# Mutations at the interface of a minibinder with TELO2 interacting protein 2

The target was TELO2 interacting protein 2 from Percomorphaceae.

Target sequence: MSRCHDDVLRLVLTNMEAEQKVALRRVYASALPLMGVAVCRHLRQVERVVLGYLEVRDPPEETSRLKILEVLQITTRAAWPRVACRVAPLLRCLMKLLVAVDSDGELRLSVRQRLMDQASVCLQLLDACCHGDVQRLLQQVDSSCCSSEVLRCLATVIATPER

Starting minibinder sequence: MSRRELRRRLREAIELFRQVPELRGLSPADFRARKAEYRAQLEGIVDERYAPYLRRFDAARTEQEARSVVLDLLLDYAFEIQRRSR

This is the structural model for those sequences.
């Protein structure tokens, strides 16, 4: 039972890494969260998928990027120790996403807000993984980097109490 | 490189990041002229380790692409400062 599902998951992730057509990427991205915490068996592939999918727009609904942010939340919650060593590339990816979404004049307001909110949740989860390292890094850049929307998302992470 | 120099470069990269959105909506000639001004500022904070950022900046054809390059650079400096603090 679990081997069969794991073989399907490995195949899905492998196909996702190679897929270039936006419509097919959306189908894969929509399916991936349904696997739940099982995705944590393949964290290296998941990371590559996350990094590659968050770079590519999926207008008008942004289904792919929203679903991939959901996958990142699942993996960060379920696999804290293994995610902690990958915080730097994930943080870079999330920051680039926030800036790109902020700059994208074609996004509907509701879709923009959902992307910003979900990326902020991911930043908070990563910060918890690394005991406030994300918060400390963002404090070095927050006053200078951002429009009001990106600044708002960063302020949420910065204001989170240290543990 | 000294911690003071790293902080100087981060501060300048952040300032450049704030300015780059001014490229939006410019005519092609104004875009090239303003981008050239930013390119000169970037030269002052990039050494051999980060030289590929100059090539990426030169290749950028939109404000978004140029902004992404400067973001990557400023994050590299912030990460390096954080690493040295541990």
């Amino acid at each position: 039972m679990s081997r069969c599902h794991d073989d399907v998951l490995r195949l899905v992730l492998t196909n996702m890494e190679a897929e270039q057509k936006v419509a097919l990427r959306r189908v894969y991205a929509s399916a991936l969260p349904l696997m739940g915490v099982a995705v944590c068996r393949h964290l290296r592939q998941v990371e590559r998928v996350v990094l590659g999918y968050l770079e590519v727009r999926d207008p008008p609904e942004e289904t792919s990027r929203l679903k991939i942010l959901e996958v990142l939340q699942i993996t960060t919650r379920a696999a804290w120790p293994r995610v902690a060593c990958r915080v730097a590339p994930l943080l870079r990816c999330l920051m680039k996403l926030l800036v790109a979404v902020d700059s994208d004049g074609e996004l509907r307001l509701s879709v923009r807000q959902r992307l910003m909110d979900q990326a902020s949740v991911c930043l908070q989860l990563l910060d918890a993984c690394c005991h406030g390292d994300v918060q400390r890094l963002l404090q070095q850049v927050d006053s200078s980097c951002c429009s009001s929307e990106v600044l708002r998302c960063l302020a949420t992470v910065i204001a989170t109490p240290e543990r | 490189m000294s911690r003071r120099e790293l902080r100087r470069r981060l501060r300048e990269a952040i300032e450049l990041f704030r300015q780059v959105p001014e490229l939006r909506g410019l005519s092609p000639a104004d875009f090239r002229a303003r981008k050239a001004e930013y390119r000169a500022q970037l030269e002052g904070i990039v050494d051999e380790r980060y030289a590929p950022y100059l090539r990426r900046f030169d290749a950028a054809r939109t404000e978004q692409e140029a902004r992404s390059v400067v973001l990557d650079l400023l994050l590299d400096y912030a990460f390096e400062i954080q690493r040295r603090s541990r």

All structures and effects described here were computed, and none was measured in an experiment.

## Contacts with target D133 to Q140

The first step introduced L10K in binder helix 1, where leucine only grazed target Q140. Predicted binding was essentially unchanged, and the starting design remained the parent sequence. The lysine formed a hydrogen bond to the Q140 backbone, but binder A78 lost contact with target L137, so gain and loss may have cancelled.

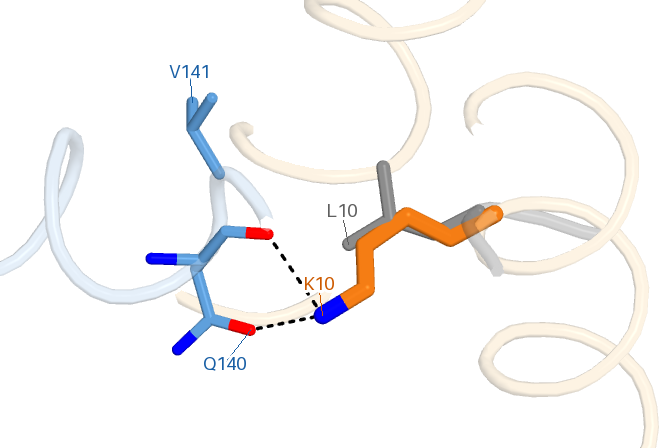
L10K beside target Q140 and V141, with the old side chain gray, the new one orange and target residues blue, as in all close-ups. The close-ups each come from a single predicted structure, whose polar contacts are dashed; the discussion ignores those that don't recur across predictions.

Q82A changed a helix 4 glutamine that hydrogen-bonded to the backbone of target D133 and lay against D133 and L137. Predicted binding was much weaker. Alanine kept only the L137 contact, and binder L71 and L74 lost their packing on target M95 and V141, respectively. A new hydrogen bond from binder R7 to target Q140 apparently could not replace this polar anchor and the packing.

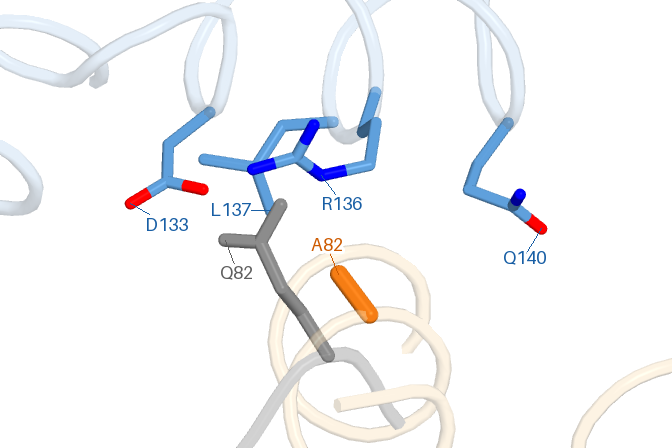
Q82A with target D133, R136, L137 and Q140.

## The face around target R92 to V99

L71M+D72Y+A78G+R86Q came next. Binder L71 had rested on target M95, K96 and V99, and D72 had formed salt bridges with R92 and K96. Binder A78 had touched target L137, and R86 had paired with D133. The combination was predicted to destabilize the complex greatly, and no reliable binding mode emerged. Lost charge pairs and a helix-loosening glycine were plausible causes, but could not be separated.

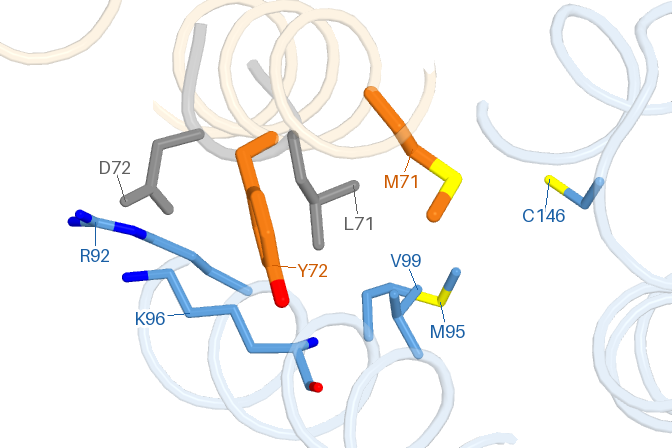
D72Y and L71M with target R92, M95, K96, V99 and C146.

The following step was F17Y+R18N+R67L+A78M. In helix 1, F17 had packed against target V99 and C145, and R18 had hydrogen-bonded to S144; in helix 4, R67 had touched target V99 and A78 had touched L137. The variant was far inferior by the score. It could not be placed on the target with confidence, leaving no contacts from which to single out a mutation.

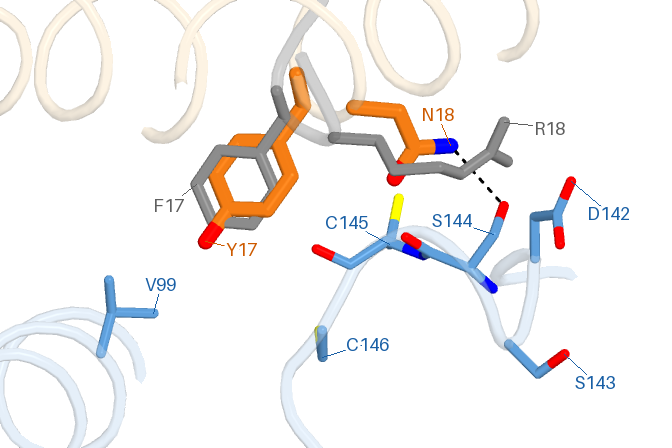
R18N and F17Y with target V99 and the D142 to C146 loop.

L71F enlarged the binder leucine seated on target M95, K96 and V99. The modelled interaction became much weaker. Phenylalanine reached the same three residues, but binder F17 and R67 both lost V99. The rigid ring probably crowded its neighbours away from a patch that leucine had shared with them.

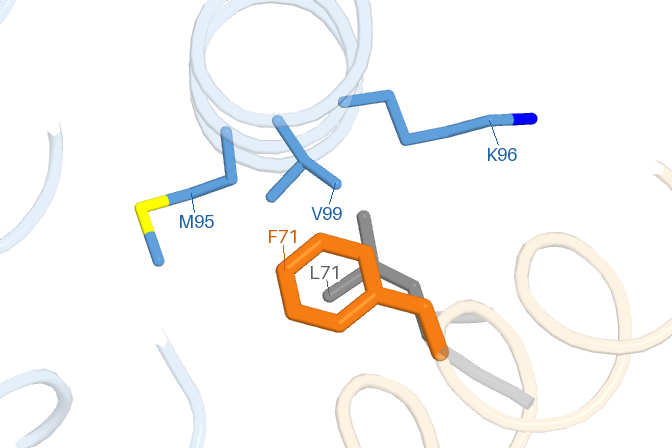
L71F with target M95, K96 and V99.

## The binder's C terminus

Q82L returned to the glutamine that hydrogen-bonded to the backbone of target D133. The mutation was predicted to weaken binding. Leucine preserved the packing on D133 and L137 but could not donate a hydrogen bond. Together with the larger loss for alanine, this suggested that both the bulk and the amide of glutamine contributed.

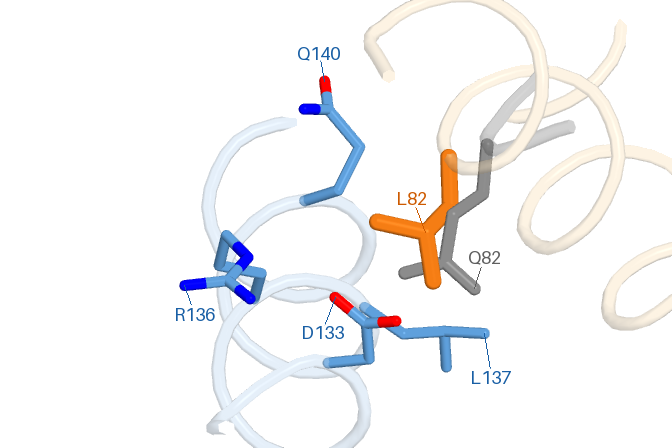
Q82L with target D133, R136, L137 and Q140.

R86H replaced the binder's terminal arginine, which formed a salt bridge with target D133. The score hardly moved. Histidine made no lasting contact, so the bridge had probably been worth little, as is common for exposed charge pairs at a mobile chain end.

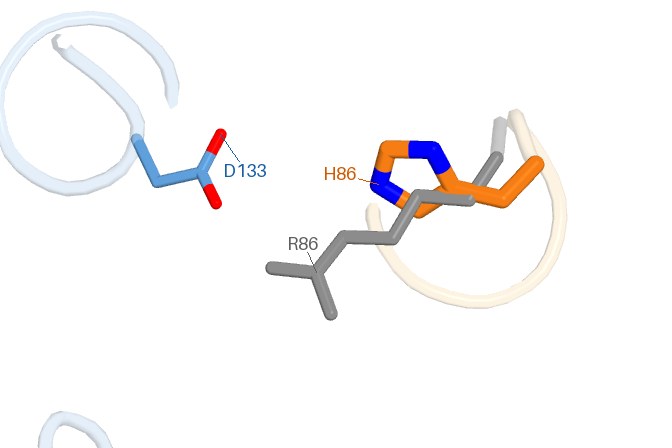
R86H with target D133.

## The start of helix 4

R67Q altered a binder arginine that lay against target V99. Predicted binding was stronger, and the variant became the parent sequence. Glutamine touched the same valine, so the contacts did not explain the gain. A shorter, uncharged side chain may simply have been easier to accommodate beside a hydrophobic residue.

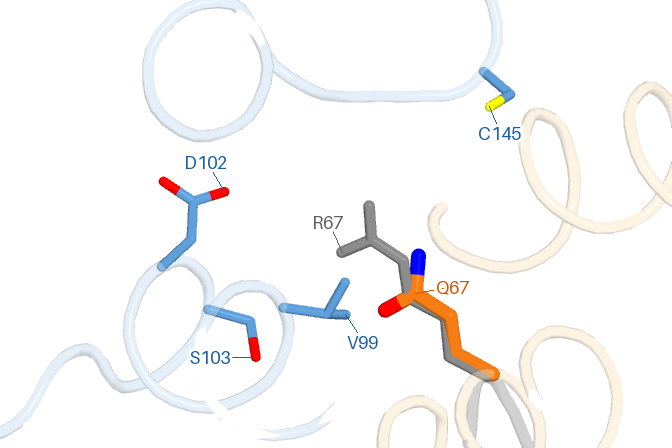
R67Q with target V99, D102, S103 and C145.

One helical turn earlier, E63F replaced a binder glutamate that had no persistent contact with the target. It was predicted to stabilize the complex and was carried forward. The ring settled against target S103, while binder Q64 gave up a hydrogen bond to that serine. The added packing at the rim presumably outweighed the lost bond.

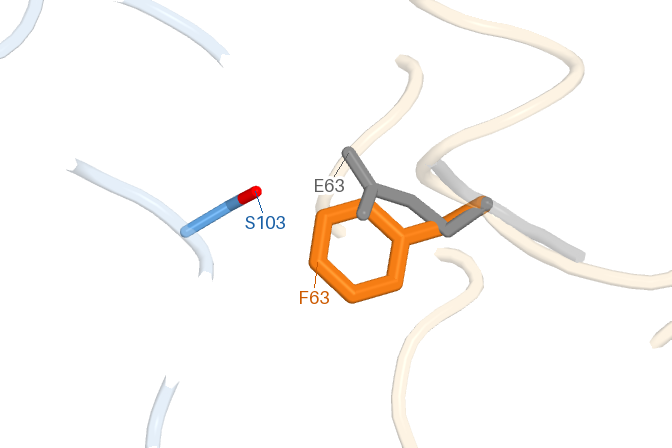
E63F with target S103.

## Helix 1 and the middle of helix 4

I14K put a charge in place of a binder isoleucine that packed against target V141 and C145. The variant scored level with the parent sequence and was not kept. Lysine lost V141, retained C145 and hydrogen-bonded to the backbone of target Q140, while binder Q67 regained contact with target V99. Its long aliphatic stem and polar tip seemed a fair exchange for isoleucine.

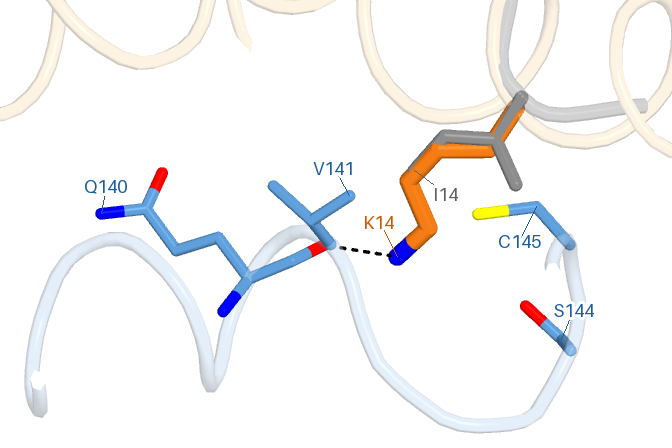
I14K with target Q140, V141, S144 and C145.

L75R changed a helix 4 leucine that lay along target R92. Predicted binding was far weaker, and the binder had no dependable position on the target. The likely reason was that a positive charge had been forced into a largely hydrophobic site beside another arginine.

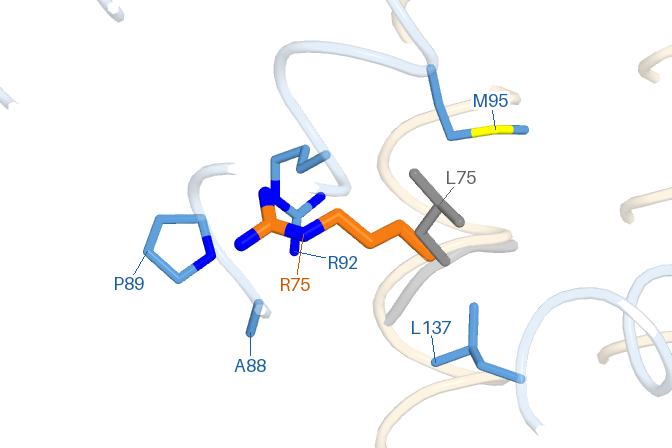
L75R, with the variant laid onto the parent's pose, near target A88, P89, R92, M95 and L137.

F17L shortened the binder phenylalanine spanning target V99 and C145. The modelled interaction became weaker. Leucine held neither contact steadily, probably because it lacked the ring's reach. New contacts from binder I14, R24 and Q67 to target S144, S103 and V99, respectively, did not make up the difference.

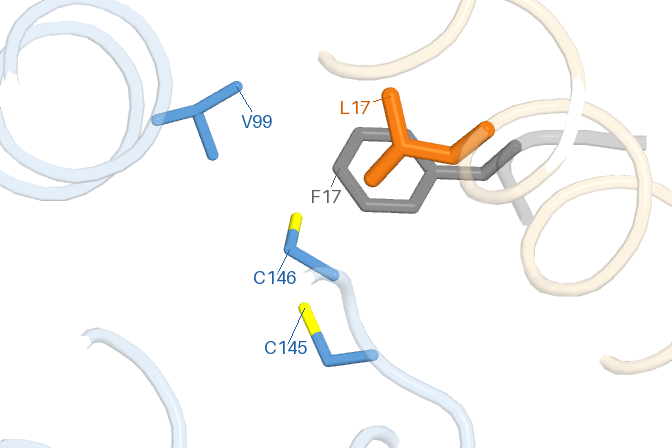
F17L with target V99, C145 and C146.

The next step combined R18T+R24Y+L75G+F79R. In the parent sequence, R18 touched target C145, R24 brushed S103, L75 lay along R92, and F79 covered A88, L91 and L137. These mutations were predicted to weaken binding severely. The binder moved to a different site, with its T18 against target S30 and A31 and its R79 paired with target D7. Removing two large hydrophobic side chains from helix 4 may have undone the original interface, although no mutation was isolated.

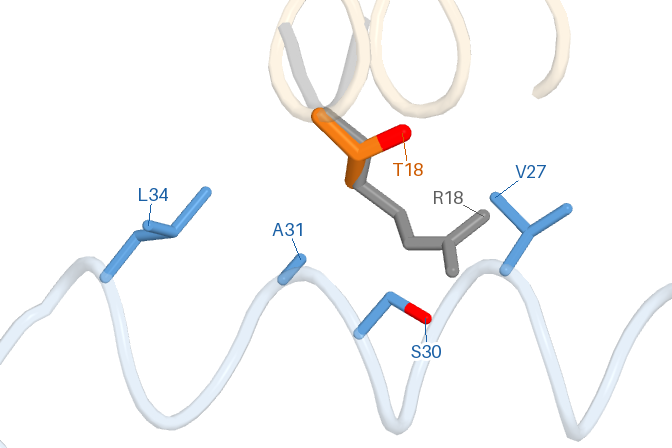
R18T, with the old binder laid onto the new pose, near target V27, S30, A31 and L34.

D76E lengthened a binder aspartate that formed a salt bridge with target R92. Predicted binding stayed about the same, and the parent sequence was retained. Glutamate kept the bridge, suggesting that the flexible arginine could meet an acid of either length.

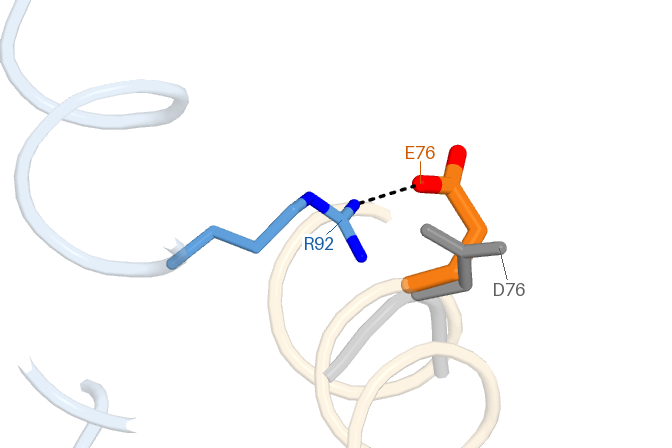
D76E with target R92.

I14K+E22S+A51R+A78M followed. Binder I14 had packed against target V141 and C145, and A78 against L137, whereas E22 and A51 had no stable contacts. The combination was predicted to strengthen binding and became the parent sequence. Binder K14 touched target C145, hydrogen-bonded to the Q140 backbone and formed a salt bridge with D142. Binder M78 spread over target L137, Q140 and V141, with a backbone hydrogen bond to Q140, although binder L74 lost V141. S22 and R51 stayed clear of the target.

Since I14K alone had been neutral, methionine filling the space above alanine was an attractive explanation. However, A78M was never tried alone and had also been part of an earlier, much lower-scoring set, so the gain belonged to the combination.

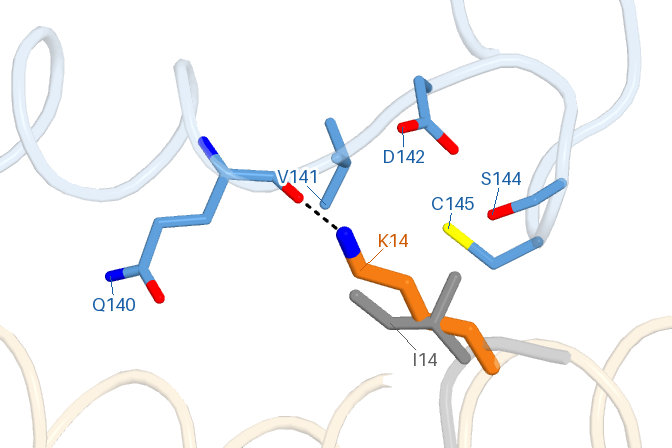
I14K with target Q140, V141, D142, S144 and C145.

## Around target R92, K96 and V99

R56E reversed the charge of a helix 3 arginine that sat near the similarly charged target K96. There was no appreciable change in predicted binding, and the mutation was not adopted. Glutamate found no steady partner, which suggested that the original repulsion had been mild.

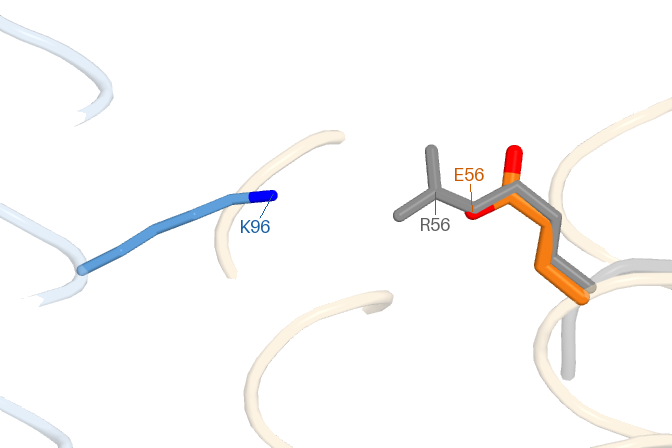
R56E with target K96.

In F17L+R18L+R24T+Q67N, binder F17 had contacted target V99 and C145, R18 had lain on S144 and C145, R24 had hydrogen-bonded to the S103 backbone, and Q67 had touched V99. By the score, the variant was greatly inferior. Binder L17 kept only C145, L18 kept only S144, T24 lost its partner and N67 scarcely reached V99. Despite a new hydrogen bond from binder S68 to target K96, the shorter side chains appeared to leave V99 and the adjacent loop poorly covered. F17L, unfavorable alone, probably contributed.

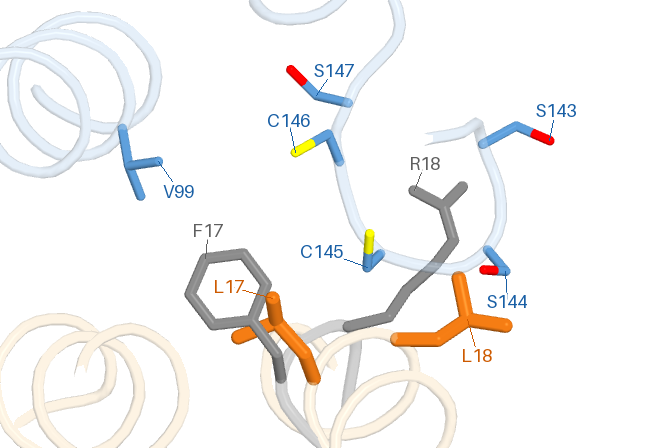
R18L and F17L with target V99 and S143 to S147.

D72Q neutralized the binder aspartate that bridged target R92 and K96 and also shared a backbone hydrogen bond with R92. It was predicted to destabilize the complex sharply. The binder adopted a different pose, in which glutamine had no consistent contact. A negative charge between the two basic residues thus seemed to hold helix 4 in register.

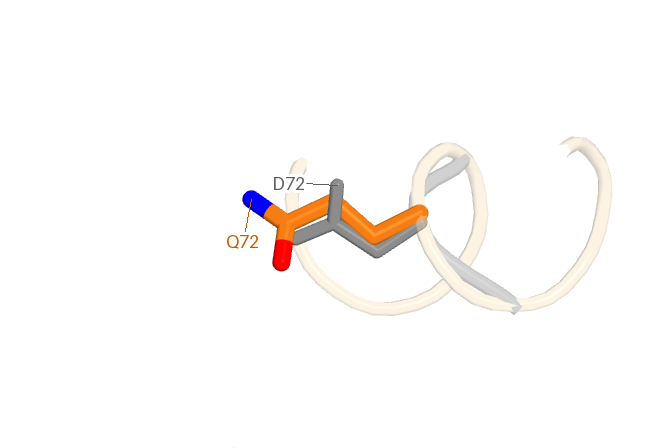
D72Q, with the old binder laid onto the new pose and no target residue close enough to be drawn.

## What the target wants from a binder

The best design carried I14K+E22S+A51R+E63F+Q67Q-independent changes as follows: R67Q first, then E63F, then I14K+E22S+A51R+A78M. Its predicted binding was far stronger than that of the starting design, and its interface was modelled with confidence.

Final sequence: MSRRELRRRLREAKELFRQVPSLRGLSPADFRARKAEYRAQLEGIVDERYRPYLRRFDAARTFQEAQSVVLDLLLDYMFEIQRRSR

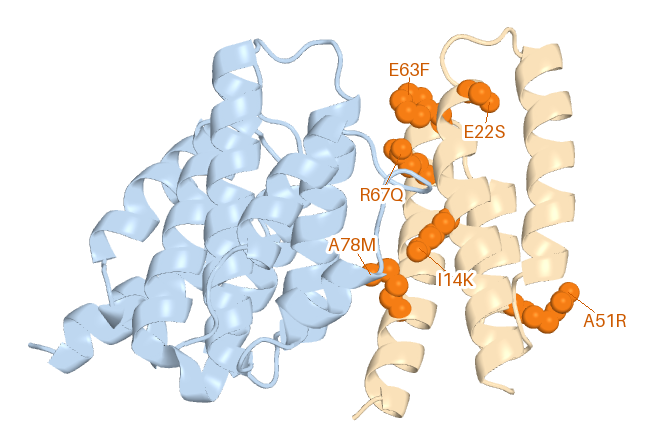
The whole final complex, with the target pale blue, the binder pale orange and side chains that differ from the start as orange spheres.

The predictions favored a hydrophobic strip along binder helix 4, secured by specific polar contacts. Leucine suited position 71, on target M95, K96 and V99, and position 75, on R92 and M95. Binder F79 covered target A88, L91 and L137, though it was never mutated alone, and helix 1 needed the reach of F17 to span V99 and C145. The key polar residues were binder D72, between target R92 and K96, and Q82, bonded to the D133 backbone. Either acid served at position 76.

At the edges, the predictions preferred glutamine to arginine at binder position 67 and phenylalanine to glutamate at 63. They also favored the set that placed K14 and M78 against target L137 to C145. The substitutions tried at binder positions 10, 56 and 86 mattered little. The changes to avoid were a bulky ring at 71, a positive charge at 75, a smaller side chain at 17, and loss of the charge at 72 or the amide at 82.